# A helical minibinder against bacterial propionyl-CoA carboxylase

The starting design was a helical minibinder of 63 residues, directed at a bacterial propionyl-CoA carboxylase sequence that may represent one domain of the enzyme.

Target sequence: MEYEVNVNGQTFRVKFTERDGQLFVTSPRGTFPVKTETQLRSKVQRVQVNGGPTTFGYHRDKERTVVILDGAHYEVLVREEEHVRLTQLAKRPGSAAKLDVKAPMPGMVVNVLVKPGDVVKKNQSLLFLHAMKLENDIRSPRDGVVLEVPIKAGDALEKGALMVRLGPVPEGR

Starting binder: SAYEEEKEALMQEMMAIVKEYSDKGPDDRPQFNAKVTEFMRAYKRGDFAEMRRLLKEIRKFVQ

The predicted pose of the binder on its target:
């Protein structure tokens, strides 16, 4: 099975073959054995490539996947050369993809504009965070539904604190 | 600068009211949130007269 893989705008051709229950990946850098391991937790997968373990986080929306590896984000698009369906290497993750909106800097929550269950649009204001004598309008990075809001007005947050957890917009909405 | 110091002082006063409001657990939170949002917009554009007017209104929620 051969795939065209776009990673942050760069295109790679990747081929997968299976022999005696062992999966191999072929890339411009060579052919390597690949093995998926037990999923460590929701949205975190571990794989071995040529015997070397790699752990990554992911968020998937149909053909588009954001992979988080060593703190870096990679936007990955995969297209099958001979098939319209996407075939995945790892065990299928949970059905819902979540997106965490985290504090970009230390600050205090001024106001929270959303609650669990709200449907939000890309760039819709979720809350205001006051930091470094500047107003910070925290906006949704995409369309979604609010799953969790573990903060309230008056809270002091550190960088990276979870502010809003978004889920995918229900299909057909 | 004196401008930035005054602007921050008004913000800190507003945030103190927000903390007091949150501690009380009141039923009029949507109305309170609307006024705080108006203040944040005035803050962004540097409208001191509007910020002061809104602070007076916001303070009534905790009196």
């Amino acid at each position: 099975m051969e795939y065209e893989v776009n990673v942050n705008g760069q295109t790679f051709r990747v081929k997968f073959t299976e022999r005696d229950g062992q999966l191999f990946v072929t890339s411009p850098r060579g052919t390597f054995p690949v093995k998926t391991e037990t999923q460590l937790r929701s949205k975190v997968q571990r794989v071995q490539v040529n015997g070397g373990p790699t752990t990554f986080g992911y968020h998937r929306d149909k053909e588009r996947t954001v992979v988080i590896l060593d703190g870096a984000h990679y936007e990955v698009l995969v297209r099958e050369e001979e098939h319209v369906r996407l075939t995945q290497l790892a065990k299928r993750p949970g059905s819902a993809a979540k997106l965490d909106v985290k504090a970009p800097m230390p600050g205090m929550v001024v106001n929270v504009l959303v609650k669990p269950g709200d449907v939000v649009k890309k760039n819709q204001s979720l809350l205001f965070l006051h930091a470094m004598k500047l107003e910070n309008d925290i906006r949704s990075p995409r369309d979604g539904v609010v799953l969790e809001v573990p903060i309230k007005a008056g809270d002091a947050l550190e960088k990276g604190a979870l502010m809003v957890r978004l889920g995918p917009v229900p299909e057909g909405r | 600068s004196a401008y930035e110091e005054e602007k921050e002082a008004l913000m800190q006063e507003m945030m103190a009211i927000v903390k007091e409001y949150s501690d009380k657990g009141p039923d009029d939170r949507p109305q309170f949130n609307a006024k705080v949002t108006e203040f944040m917009r005035a803050y962004k554009r540097g409208d001191f007269a509007e910020m002061r007017r809104l602070l007076k209104e916001i303070r009534k929620f905790v009196q």

Two binder helices lay against the target. On helix 1, Glu8 hydrogen-bonded to target His130 and Met11 packed against the same residue, while Met14 touched target Val110 and Met15 covered Met108 and Val110. On helix 2, Val36 met target Asn111, Thr37 met Phe128, Met40 spanned Val110, Phe128 and Glu135, and Tyr43 rested on His130 and Glu135.

All structures here, and all gains, losses and neutral effects, were computed rather than measured. Each variant was made from, and compared with, the parent sequence, meaning the best design up to that point.

## The helices over target Val110 and Phe128

For this binder, Met14 to Arg was predicted to hinder binding. The methionine, on helix 1, had packed against target Val110, and with arginine the binder could not be placed reliably. A long, charged side chain was probably a poor neighbour for the nonpolar valine.

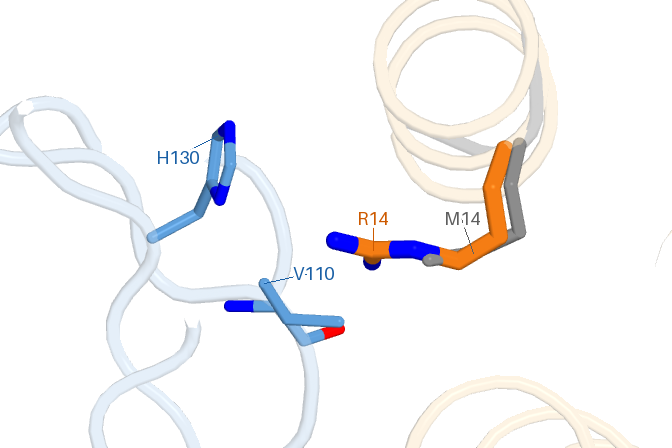
Binder Met14 to Arg, overlaid on the parent's pose near target Val110 and His130, with the old side chain gray, the new one orange and target residues blue. These views use one predicted model apiece and draw its polar contacts as dashes; only those that persist from model to model count as bonds in the text.

Val18 to Ile, Pro30 to Gly and Arg41 to Asp together gave a predicted affinity close to that of the parent sequence. Val18 had only grazed target Val110 and Ala153, whereas the larger isoleucine packed on both and on Met108. Positions 30 and 41 made no lasting target contact before or after, and binder Lys44 gained a salt bridge to target Asp137. The added contacts brought no net benefit, and the parent was kept.

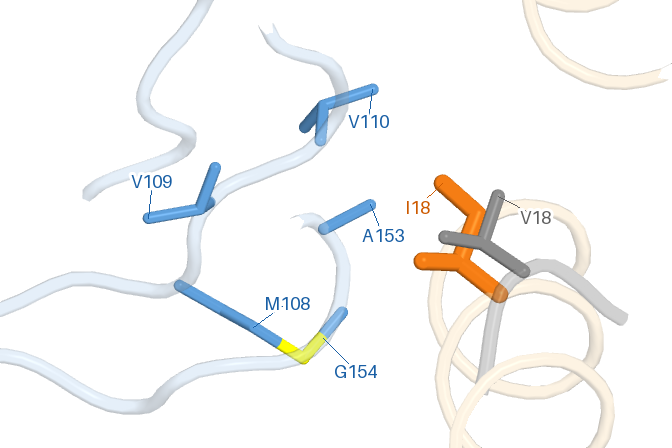
Binder Val18 to Ile, with target Met108, Val109, Val110, Ala153 and Gly154.

Carrying Met11 to His, Val36 to Ala and Tyr43 to Glu, the binder was expected to bind worse than the parent sequence. The original residues had packed on target His130, Asn111, and His130 with Glu135, respectively, and the variant had no dependable pose. Lost packing, or a new negative charge near Glu135, could have been responsible, but the three effects could not be separated.

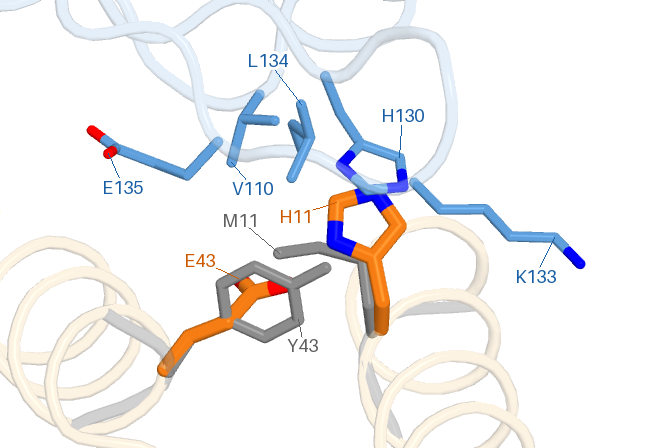
Binder Met11 to His and Tyr43 to Glu, overlaid on the parent's pose, with target Val110, His130, Lys133, Leu134 and Glu135.

Met14 to Ile was binding-neutral in the prediction and was not adopted. The shorter, branched side chain gave up steady contact with target Val110, so that contact appeared dispensable. Arginine's problem had therefore more likely been what it introduced than what it removed.

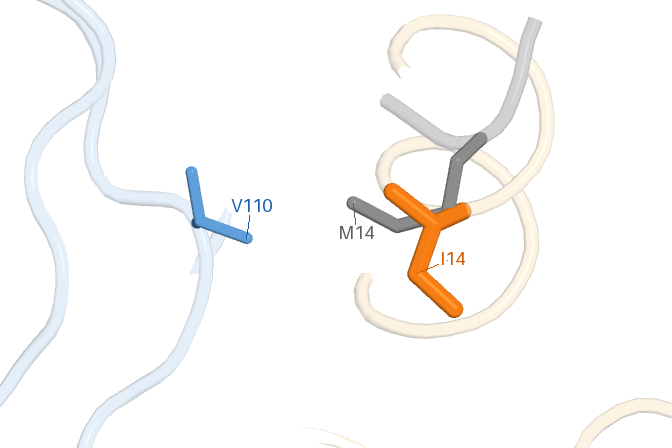
Binder Met14 to Ile beside target Val110.

The Thr37 to Pro variant was predicted to bind the target worse. Threonine had packed on target Phe128, and with proline no clear binding mode emerged. Proline lacks the backbone NH needed for helical hydrogen bonding, so it may have distorted helix 2 where it met the target.

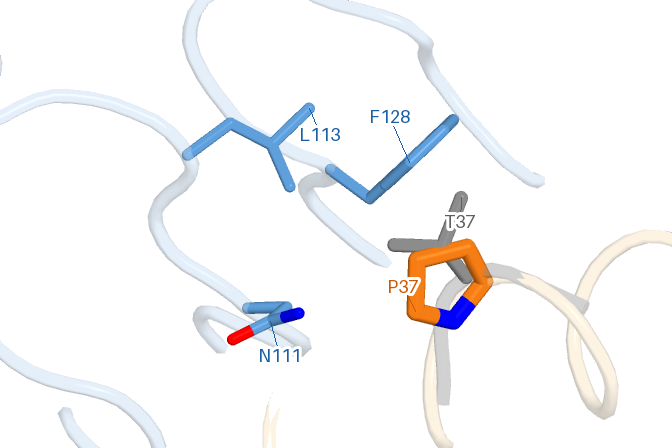
Binder Thr37 to Pro, with target Asn111, Leu113 and Phe128.

In combination, Gln12 to Gly, Met15 to Leu and Lys19 to Glu hindered computed binding. Along helix 1, Gln12 had brushed target His130, Met15 had packed on Met108 and Val110, and Lys19 had just reached Gly154. The variant's position was uncertain. Glycine may have destabilized the helix, or leucine may have fitted less well than the flexible methionine.

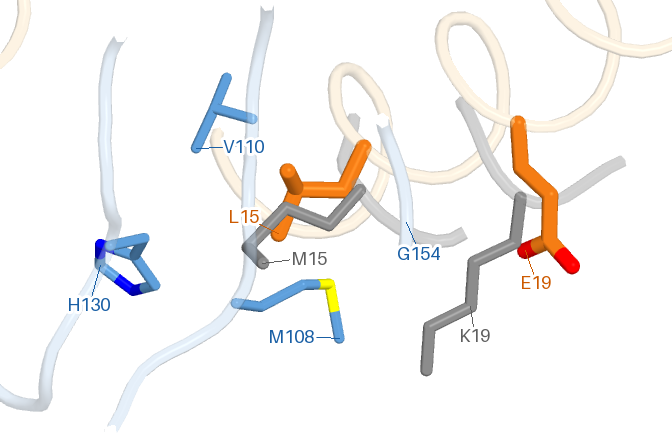
Binder Met15 to Leu and Lys19 to Glu, with target Met108, Val110, His130 and Gly154.

Met40 to Ala produced a looser predicted binder than the parent sequence. From helix 2, methionine had stretched across target Val110, Phe128 and Glu135. Alanine's lone methyl group presumably left that surface uncovered, and no convincing pose remained.

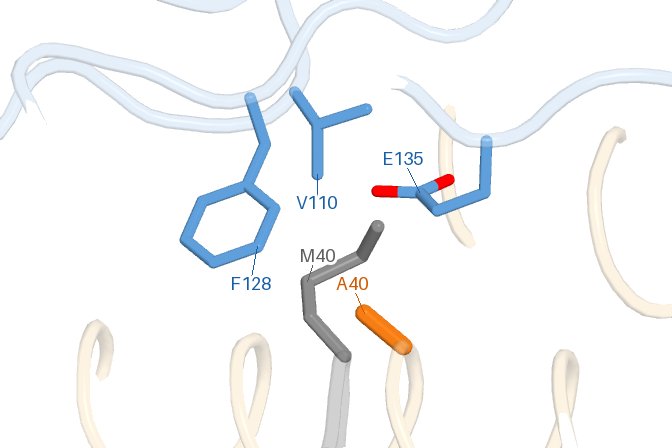
Binder Met40 to Ala, with target Val110, Phe128 and Glu135.

With Met15 to Leu, Lys19 to Asn and Thr37 to His, the binder was modelled as binding worse than the parent sequence. The substitutions altered contacts with target Met108, Val110, Gly154 and Phe128, and the resulting complex was poorly defined. Leu15 had now appeared in two weaker variants, but both also replaced Lys19, so neither position could be singled out.

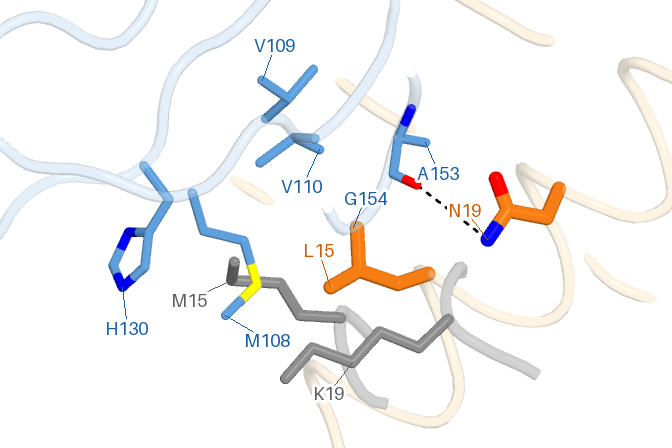
Binder Met15 to Leu and Lys19 to Asn, with target Met108, Val109, Val110, His130, Ala153 and Gly154.

Met14 to Tyr was a predicted loss for binding. A rigid ring replaced the flexible chain beside target Val110, and the binder no longer had a reliable pose. Taken with arginine and isoleucine, this suggested that position 14 tolerated a compact nonpolar residue but not a bulky one with a polar tip.

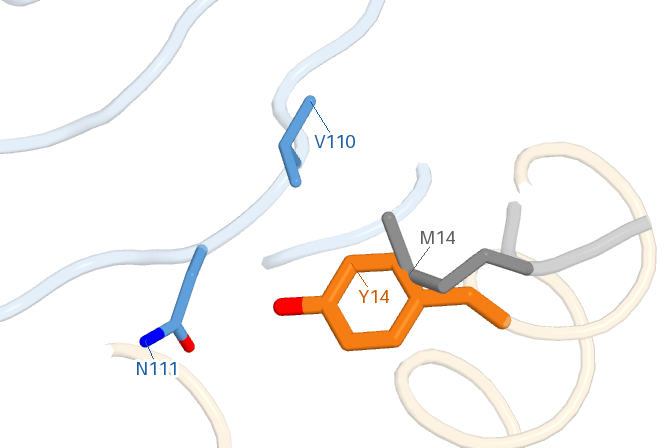
Binder Met14 to Tyr near target Val110 and Asn111.

## From the Ala153 loop across to target His130

The Ser22 to Thr variant was predicted to bind the target better and became the parent sequence. Both residues, on helix 1, made only glancing contact with target Ala153, so the local contact did not explain the gain. Elsewhere, binder Arg29 acquired a hydrogen bond to target Asn111, perhaps because the extra methyl group subtly shifted the helices.

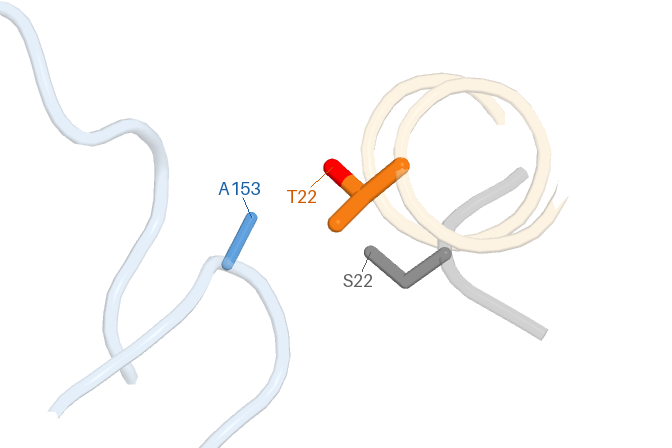
Binder Ser22 to Thr beside target Ala153.

In this background, Met40 to Thr was computed to hinder binding. Methionine had packed on target Val110 and Phe128, and the threonine variant could not be positioned with confidence. As with alanine, the side chain was probably too short for this nonpolar patch, and its hydroxyl may have suited it poorly.

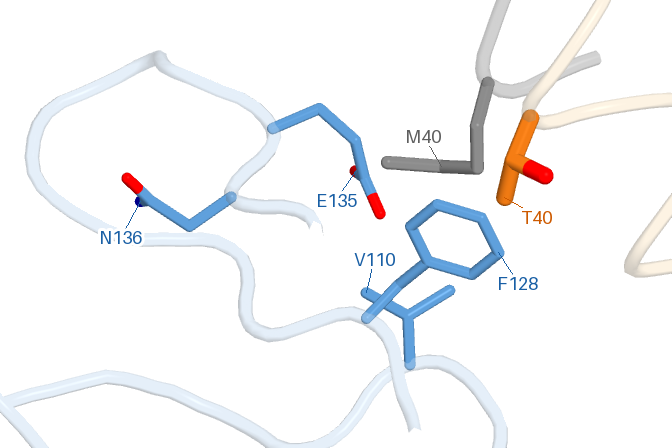
Binder Met40 to Thr, with target Val110, Phe128, Glu135 and Asn136.

Combining Glu4 to Arg, Glu8 to Tyr and Asn33 to Arg gave a far looser predicted binder than the parent sequence. Glu4 had scarcely touched target Lys133, but Glu8 had hydrogen-bonded to His130, and Asn33, on helix 2, had hydrogen-bonded to Asn111 while packing on Leu113. No trustworthy pose remained, plausibly because polar anchors on both helices were replaced at once.

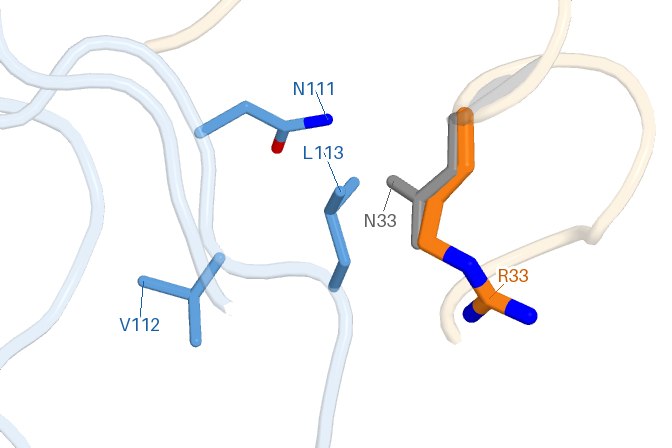
Binder Asn33 to Arg, overlaid on the parent's pose, with target Asn111, Val112 and Leu113.

Carrying Glu4 to Arg, Val18 to Ser and Ala49 to Glu, the binder was predicted to bind far better than the parent sequence, and all three substitutions were carried forward. Val18 had packed on target Asn111 in the parent, whereas serine hydrogen-bonded both to that residue and to the backbone of Val110. Binder Met11 gained packing on Val110 as Met14 lost it.

Arg4 sat near the like-charged target Lys133, and position 49, on helix 3, made no steady target contact as either residue. A small hydroxyl side chain pairing with the target's strand was thus the likeliest source of the gain, although it was never tested alone.

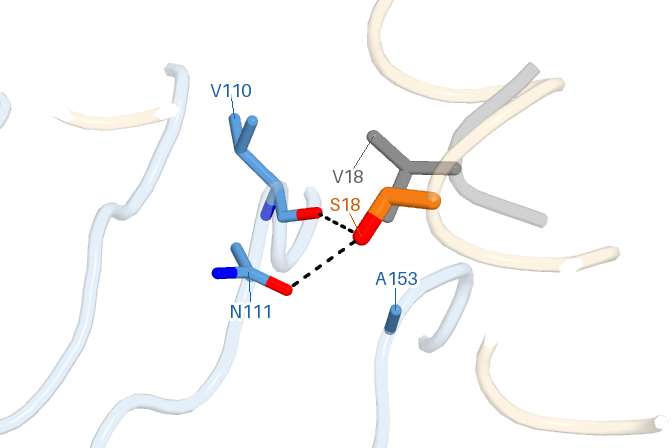
Binder Val18 to Ser, with target Val110, Asn111 and Ala153.

Together, Arg4 to Glu, Glu8 to Lys and Met40 to Ile were a large predicted loss for binding. Neither Glu4 nor Lys8 kept steady target contact, so the charge pairing with Lys133 and the hydrogen bond to His130 both disappeared. Ile40 still packed on target Phe128 but exchanged Asn136 for Glu135. Binder Arg29 gained a hydrogen bond to the target's Val112 backbone, and Tyr43 packed on Glu135. These additions apparently could not offset the missing His130 bond or the altered fit at position 40.

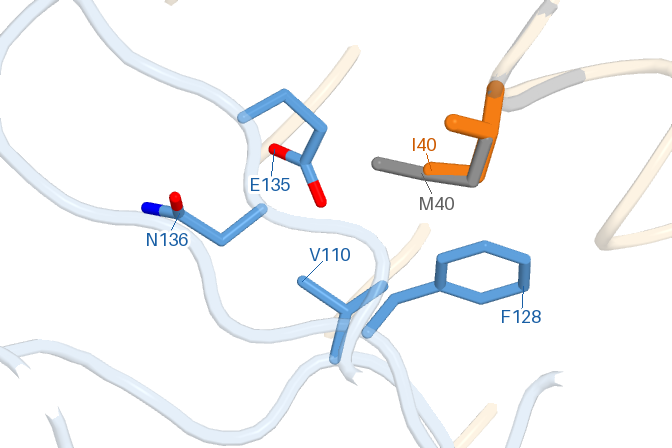
Binder Met40 to Ile, with target Val110, Phe128, Glu135 and Asn136.

The variant with Arg4 to Asp, Thr22 to Phe and Thr37 to Val was expected to bind the target far worse. Asp4 made no steady target contact, and Val37 packed on Phe128 as threonine had. Thr22 had skimmed target Lys152 and Ala153, but phenylalanine packed on Asn111 instead. Binder Arg29 traded its Asn111 hydrogen bond for bonds to the target's backbone at Val112 and Val114, and Met40 picked up Glu135. The ring may have disturbed the polar network around Asn111, though the other substitutions could also have contributed.

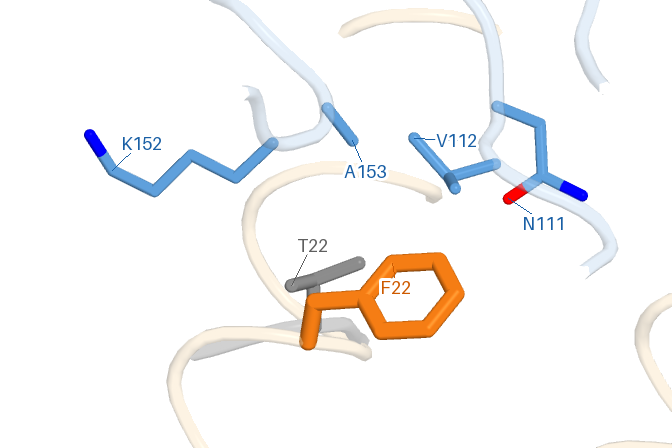
Binder Thr22 to Phe, with target Asn111, Val112, Lys152 and Ala153.

On its own, Glu8 to Tyr hindered predicted binding. Glutamate had hydrogen-bonded to target His130, which tyrosine only brushed. This isolated substitution suggested that the histidine was better served by a carboxylate partner than by an aromatic ring, consistent with both earlier combinations that replaced Glu8.

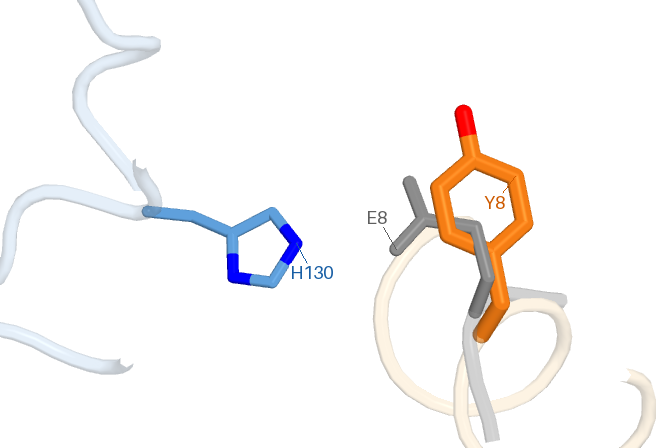
Binder Glu8 to Tyr beside target His130.

## The interface as a whole

The best design carried Glu4 to Arg, Val18 to Ser, Ser22 to Thr and Ala49 to Glu. It was predicted to bind far better than the starting design, with a confidently modelled interface.

Final binder: SAYREEKEALMQEMMAISKEYTDKGPDDRPQFNAKVTEFMRAYKRGDFEEMRRLLKEIRKFVQ

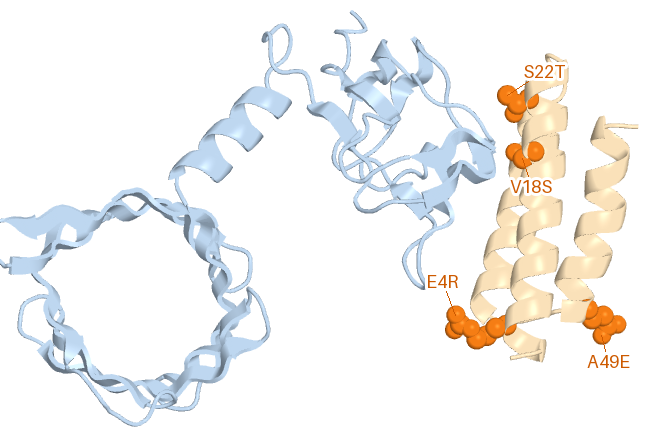
The final complex, with the target pale blue, the binder pale orange and side chains that differ from the start as orange spheres.

The predictions favored nonpolar packing flanked by hydrogen bonds. Binder Met11 and Met15 covered target Val110 and His130, while Thr37 and Met40 covered Phe128. Position 40 appeared to need a long nonpolar side chain, and position 8 a hydrogen-bonding partner for His130, with glutamate the best tried. Around target Asn111, the favored arrangement combined a small hydroxyl at binder position 18, hydrogen bonds from Arg29 and Asn33, and packing from Val36, with threonine preferred to serine at position 22.

The predictions disfavored arginine or tyrosine at binder position 14, proline at 37, alanine or threonine at 40, and tyrosine at 8. Leu15, Arg33 and Phe22 also warranted caution, but appeared only in combinations. Arg4 occurred in both a far stronger and a far weaker predicted binder, so its own value remained unresolved.